Designing an antibody Fv against an Mth938-like domain-containing protein

The target is an Mth938-like domain-containing protein: MRLTEITYDSAQPVEGYGPGYFRIGGEVLEGACLISPWGAGPWGGLEDMAGPLALIDRIDVLFVGMGADVAHVPQAFRAALEEAGIGVEAMSSPAACRTYNVLLSEGRRVAIALLPV

The starting Fv, with heavy (H:) and light (L:) chains each numbered sequentially: VH: QVQLVQSGAEVKKPGASVKVSCKGSGYDFTENFTHWVRQAPGQRLEWIGEILAFLHIIKYNQKFKGRVTLTVDISASTAYMELSSLRSEDTAVYYCARQEGKLGVDIWGQGTLVTVSS VL: DVVMTQSPLSLPVTPGEPASISCRSSQSLLNINGHNLLNWYLQKPGQSPQLLIYGASNRFSGVPDRFSGSGSGTDFTLKISRVEAEDVGVYYCMQSFELPWTFGQGTKVEIK

All structures and effects on binding described here come from a computer model, and none has been measured.

Step 1. H:F54->W together with L:F97->L ranks far lower than the starting design, which stays the parent. H:F54, in CDR-H2, lies against the target's L34, G51 and A54, while L:F97, in CDR-L3, has no lasting contact with the target. The variant cannot be placed reliably, so there are no new contacts to read, and neither replacement can be blamed individually.

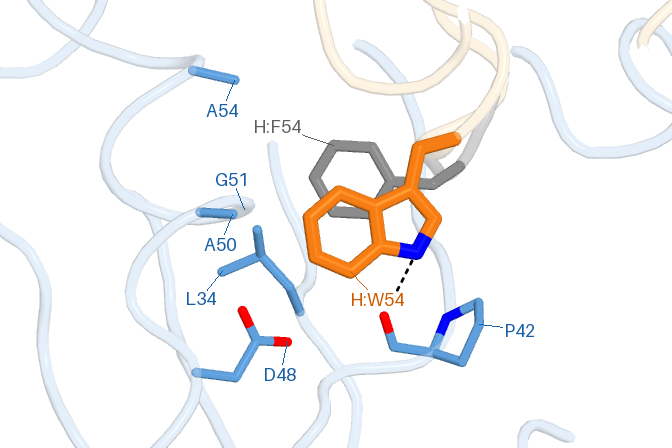
H:F54->W near target L34, P42, G51 and A54, with the old side chain in gray, the new one in orange and target residues in blue. Each close-up shows one of several predicted models, with close polar atoms joined by dashes; only those that persist from model to model count as bonds in the text.

Step 2. With H:H56->N and H:Q99->N, predicted affinity falls sharply. In the parent, H:H56 of CDR-H2 rests on target L3 and hydrogen-bonds to the backbone of target A40, and H:Q99 of CDR-H3 hydrogen-bonds to target R58. Asparagine is still polar but may fall short of these partners. With no dependable model of the new complex, that remains an inference. Both replacements are dropped.

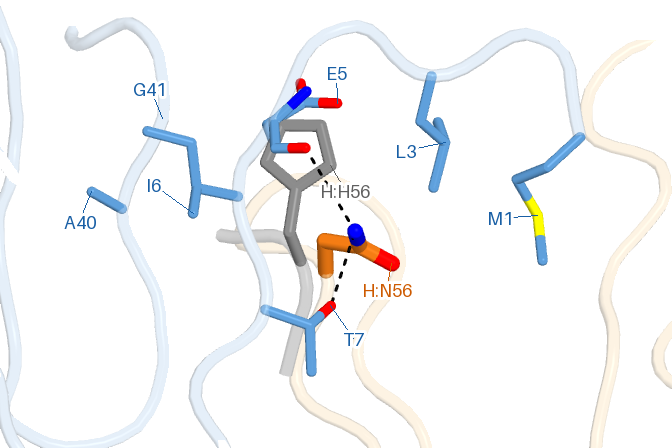
H:H56->N beside target L3, A40 and G41.

Step 3. L:H35->Y, on its own, is predicted to weaken binding greatly and is not kept. This CDR-L1 histidine only grazes the target's D57 and A84, yet the tyrosine variant has no well-defined binding mode. Such marginal contacts do not explain so large a loss.

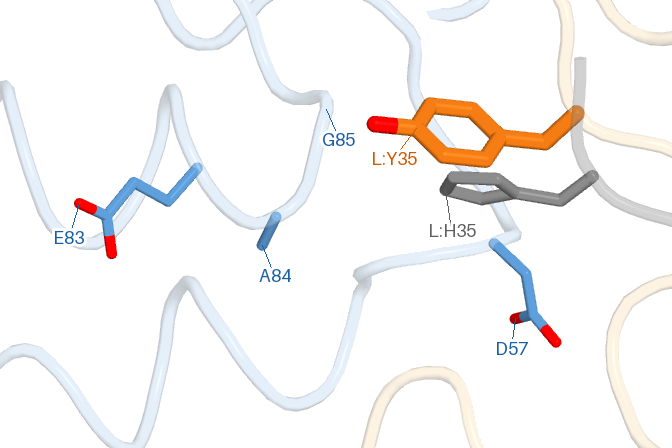
L:H35->Y next to target D57, E83, A84 and G85.

Step 4. After H:H56->F, computed binding goes down steeply, and the parent stands. Phenylalanine still offers a ring to target L3, but it has no side-chain nitrogen to hydrogen-bond with the backbone of target A40. The variant's placement is uncertain, though the result suggests that a ring alone is not enough here in this parent.

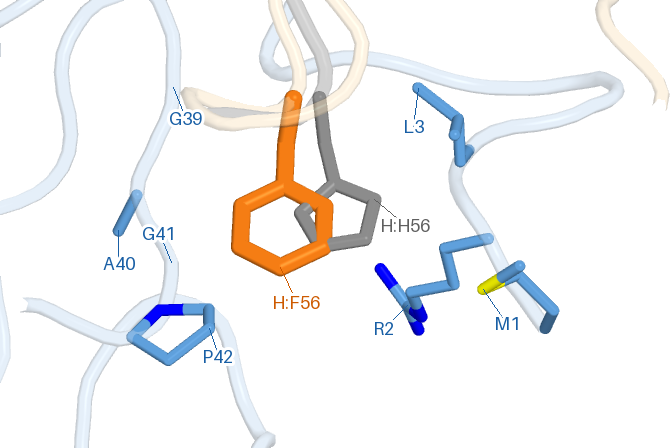
H:H56->F overlaid on the parent's pose, near target M1, L3 and A40.

Step 5. The CDR-H2 pair H:A53->V and H:L55->G is far inferior by the score and is discarded. H:A53 touches target L3. H:L55 nestles among the target's L34, A40 and L55, and its main chain hydrogen-bonds to that of A40. No trustworthy complex emerges. Glycine probably gives up the hydrophobic packing and loosens the loop, and valine may crowd target L3, but the effects cannot be separated.

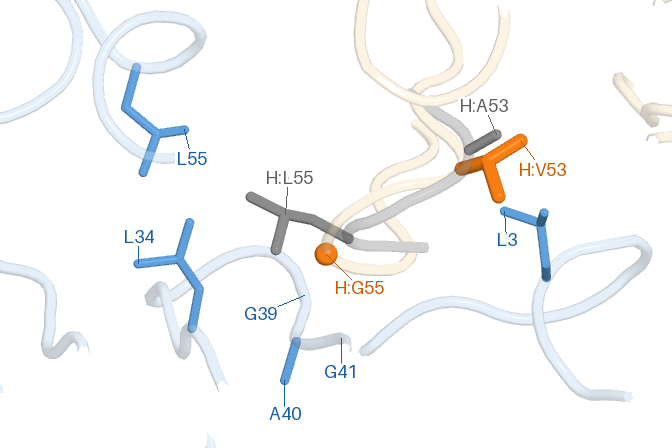
H:L55->G and H:A53->V superimposed on the parent's pose, with target L3, L34, A40 and L55.

Step 6. H:Q99->N, now alone, ranks far below the parent, so glutamine stays. The amide that reached target R58 is pulled back by one methylene, and the model no longer settles on an orientation for the Fv. Reach seems the likeliest reason. This replacement would be enough to account for the loss in step 2, which leaves the effect of H:H56->N unknown.

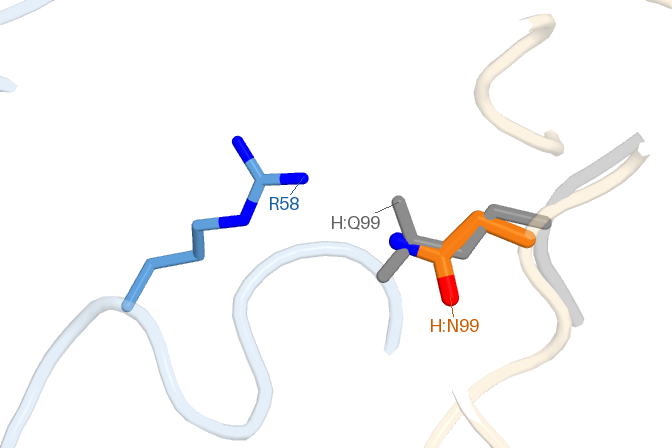
H:Q99->N and target R58.

Step 7. Combining H:I57->M with H:K102->L makes predicted affinity fall a long way. H:I57, in CDR-H2, leans on target W38, whereas H:K102, in CDR-H3, only brushes target I56. Flexible methionine may fit the indole less snugly, and leucine removes a positive charge near a fairly acidic surface. Without a reliable structure either could matter, and neither is retained.

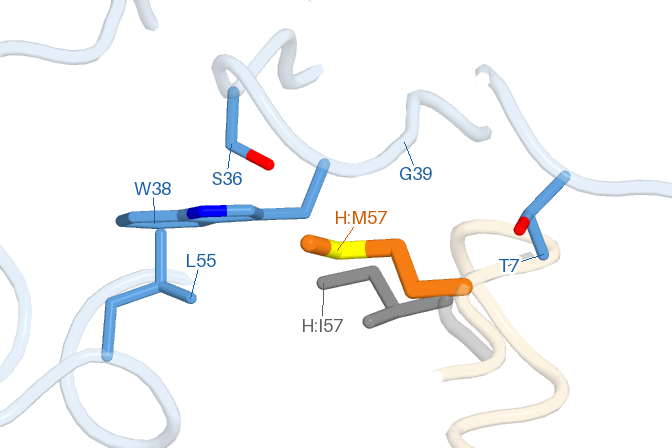
H:I57->M placed on the parent's pose, beside target S36, W38 and G39.

Step 8. H:F33->D, H:I57->F and H:G101->Y together send computed binding far down, leaving the parent unchanged. H:F33, in CDR-H1, lies along target R58, H:I57 meets target W38, and H:G101, in CDR-H3, is just within reach of target I56. Aspartate could in principle pair with the arginine, but it sacrifices the ring's packing surface, and the new aromatic side chains may need more room than there is. The predicted complex is too uncertain to decide among these explanations.

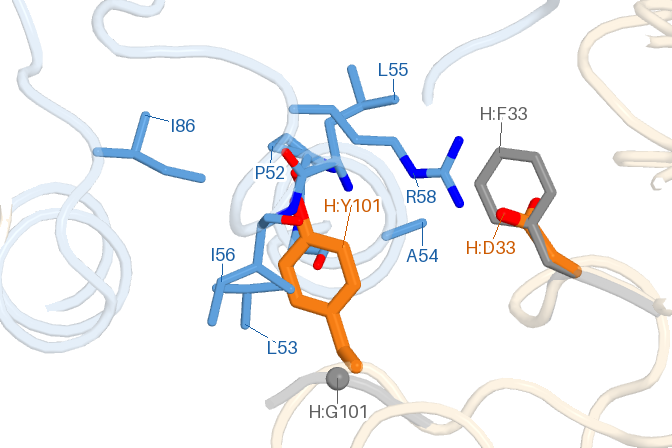
H:G101->Y and H:F33->D overlaid on the parent's pose, with target L53, A54, I56 and R58.

Step 9. The variant carrying H:L52->M, L:N31->Y and L:N33->R is much inferior by the score and is set aside. H:L52, in CDR-H2, makes only glancing contact with target L3 and A54. In CDR-L1, L:N31 hydrogen-bonds to target D57, and L:N33 sits against target G85 and bonds to its backbone. Bulky side chains plausibly disrupt these close polar contacts, although the model gives no firm arrangement in which to check.

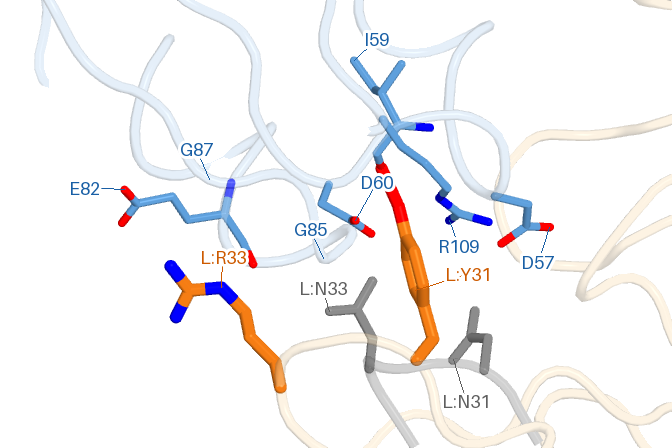
L:N31->Y and L:N33->R near target D57, D60 and G85.

Step 10. H:F33->V, H:L55->D and H:I57->V are together predicted to weaken binding severely, so the starting design is still the parent. The valines offer less surface to target R58 and W38, and aspartate brings a charge to the nonpolar patch of target L34, A40 and L55. Burying a carboxylate there should be costly, but it is not tested alone, and the variant does not dock convincingly.

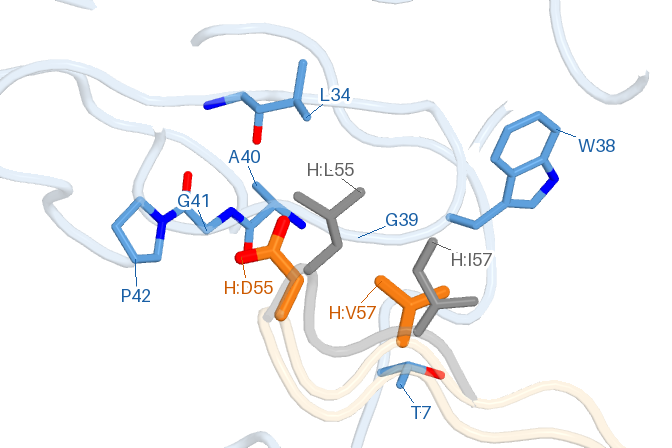
H:L55->D and H:I57->V mapped onto the parent's pose, with target L34, W38 and A40.

Step 11. With H:E31->R, H:F54->W and L:H35->Y, predicted affinity rises, and this variant becomes the parent. In CDR-H1, H:E31 faced the like charge of target D48, and H:R31 turns that repulsion into a salt bridge. H:W54 keeps contact with target L34 and G51, exchanges A54 for P42, and hydrogen-bonds to the proline's backbone, as a phenyl ring cannot. L:Y35 spreads over target I56, A84 and G85, where histidine hardly touched. Elsewhere, H:K102 gains a salt bridge to target E83 and contact with A84, and L:N31 bonds to the backbone of target G85. The hydrogen bonds from H:H56 and H:Q99 are lost, as is the contact between H:I58 and target T7. The tryptophan and tyrosine appeared in the losses of steps 1 and 3, so context evidently matters. The charge reversal may be what lets them settle, but no variant isolates it.

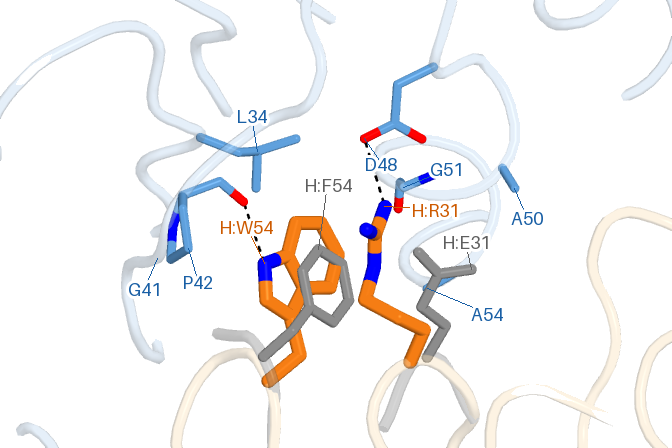
H:F54->W and H:E31->R with target L34, P42, D48 and G51.

Step 12. The CDR-L3 replacements L:F97->L and L:W101->D rank higher than the parent and are carried forward. L:W101 hydrogen-bonded to target D57, whereas L:D101 forms a salt bridge with the adjacent R58. L:F97 only skimmed target D57 and R109, and L:L97 now bonds to R109 through its own backbone. H:F33 shifts from target R58 to A54, and H:Q99 finds the backbone of that alanine. Giving target R58 an acidic partner plausibly outweighs its new proximity to the positive H:K59, although the gain belongs to the pair of replacements.

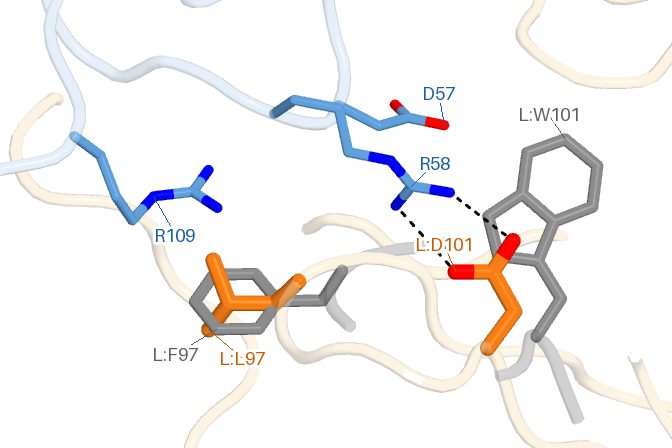
L:F97->L and L:W101->D beside target D57, R58 and R109.

Step 13. On making H:W54->L and H:G101->V, computed binding goes down heavily, and neither is kept. H:L54 still touches target G51 but loses L34, P42 and the backbone hydrogen bond. H:V101 gains packing against target L53 and I56, while H:F33 returns to target R58 and H:Q99 lets go of target A54. Losing the indole looks the more likely cause, though valine could also strain CDR-H3.

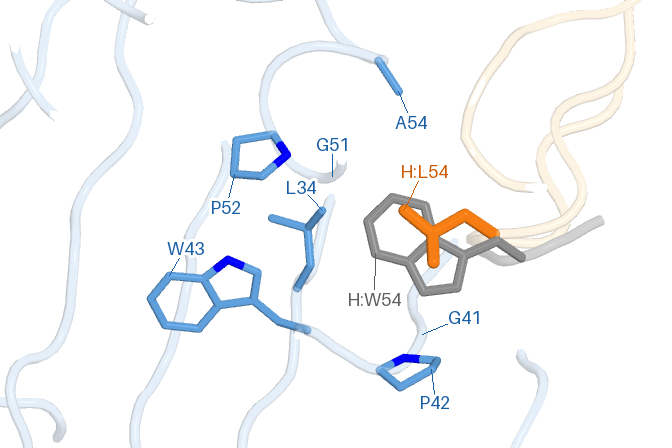
H:W54->L among target L34, P42 and G51.

Step 14. L:L37->R, in CDR-L1, is predicted to strengthen binding and is adopted. Leucine merely rested against target D57. Arginine forms a salt bridge with it, lies along target I56, and hydrogen-bonds to the backbones of target I56 and A84. This replacement comes alone, so it earns the credit, probably because a guanidinium suits a site lined by a carboxylate and carbonyl oxygens. H:I51 and H:H56 also gain contact with target L3, and H:F33 with target L55, while H:K102 moves off target A84.

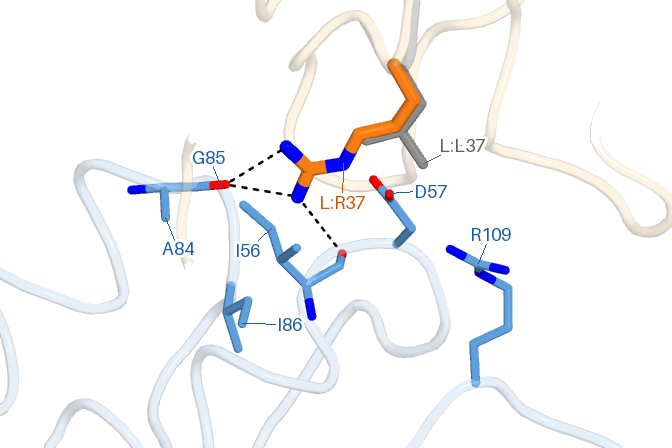
L:L37->R with target I56, D57 and A84.

The design from step 14 is the best overall. It ranks far higher than the start, and its interface is predicted with confidence. It carries H:E31->R, H:F54->W, L:H35->Y, L:L37->R, L:F97->L and L:W101->D.

Final sequence: VH: QVQLVQSGAEVKKPGASVKVSCKGSGYDFTRNFTHWVRQAPGQRLEWIGEILAWLHIIKYNQKFKGRVTLTVDISASTAYMELSSLRSEDTAVYYCARQEGKLGVDIWGQGTLVTVSS VL: DVVMTQSPLSLPVTPGEPASISCRSSQSLLNINGYNRLNWYLQKPGQSPQLLIYGASNRFSGVPDRFSGSGSGTDFTLKISRVEAEDVGVYYCMQSLELPDTFGQGTKVEIK

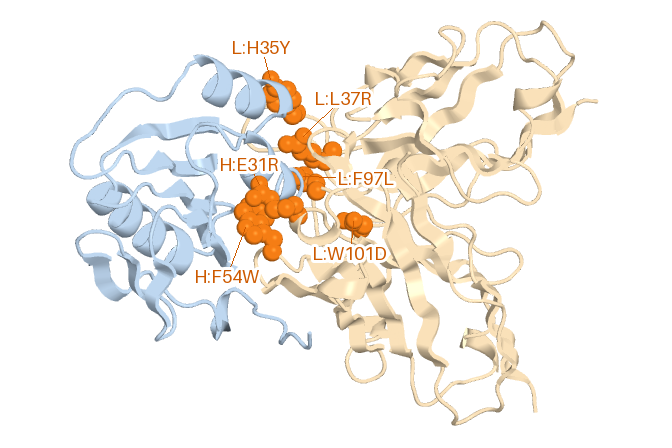
The whole final complex, with the target in pale blue, the binder in pale orange and side chains that differ from the start as orange spheres.

The predictions favor a binder that answers this target's exposed charges: arginine at H:31 for target D48, arginine at L:37 for target D57, and acids at H:50 and L:101 for target R58. They also favor a largely hydrophobic CDR-H2 against the target's strands. Tryptophan at H:54 covers target L34 and P42, leucine at H:55 fills the neighboring patch and pairs with the backbone of target A40, and isoleucine at H:57 meets target W38. Histidine at H:56, glutamine at H:99 and the asparagines at L:31 and L:33 are best retained, though only H:56 and H:99 among these were probed singly. Tyrosine at L:35 suits the surface around target A84 and G85, but is favored only in the company of H:R31 and H:W54.

The same predictions argue against an acid facing target D48, a shorter amide at H:99 and phenylalanine at H:56. On the weaker evidence of combined replacements, they also disfavor shrinking H:33, H:54 or H:55, putting a charge at H:55, and adding bulk at L:31 and L:33.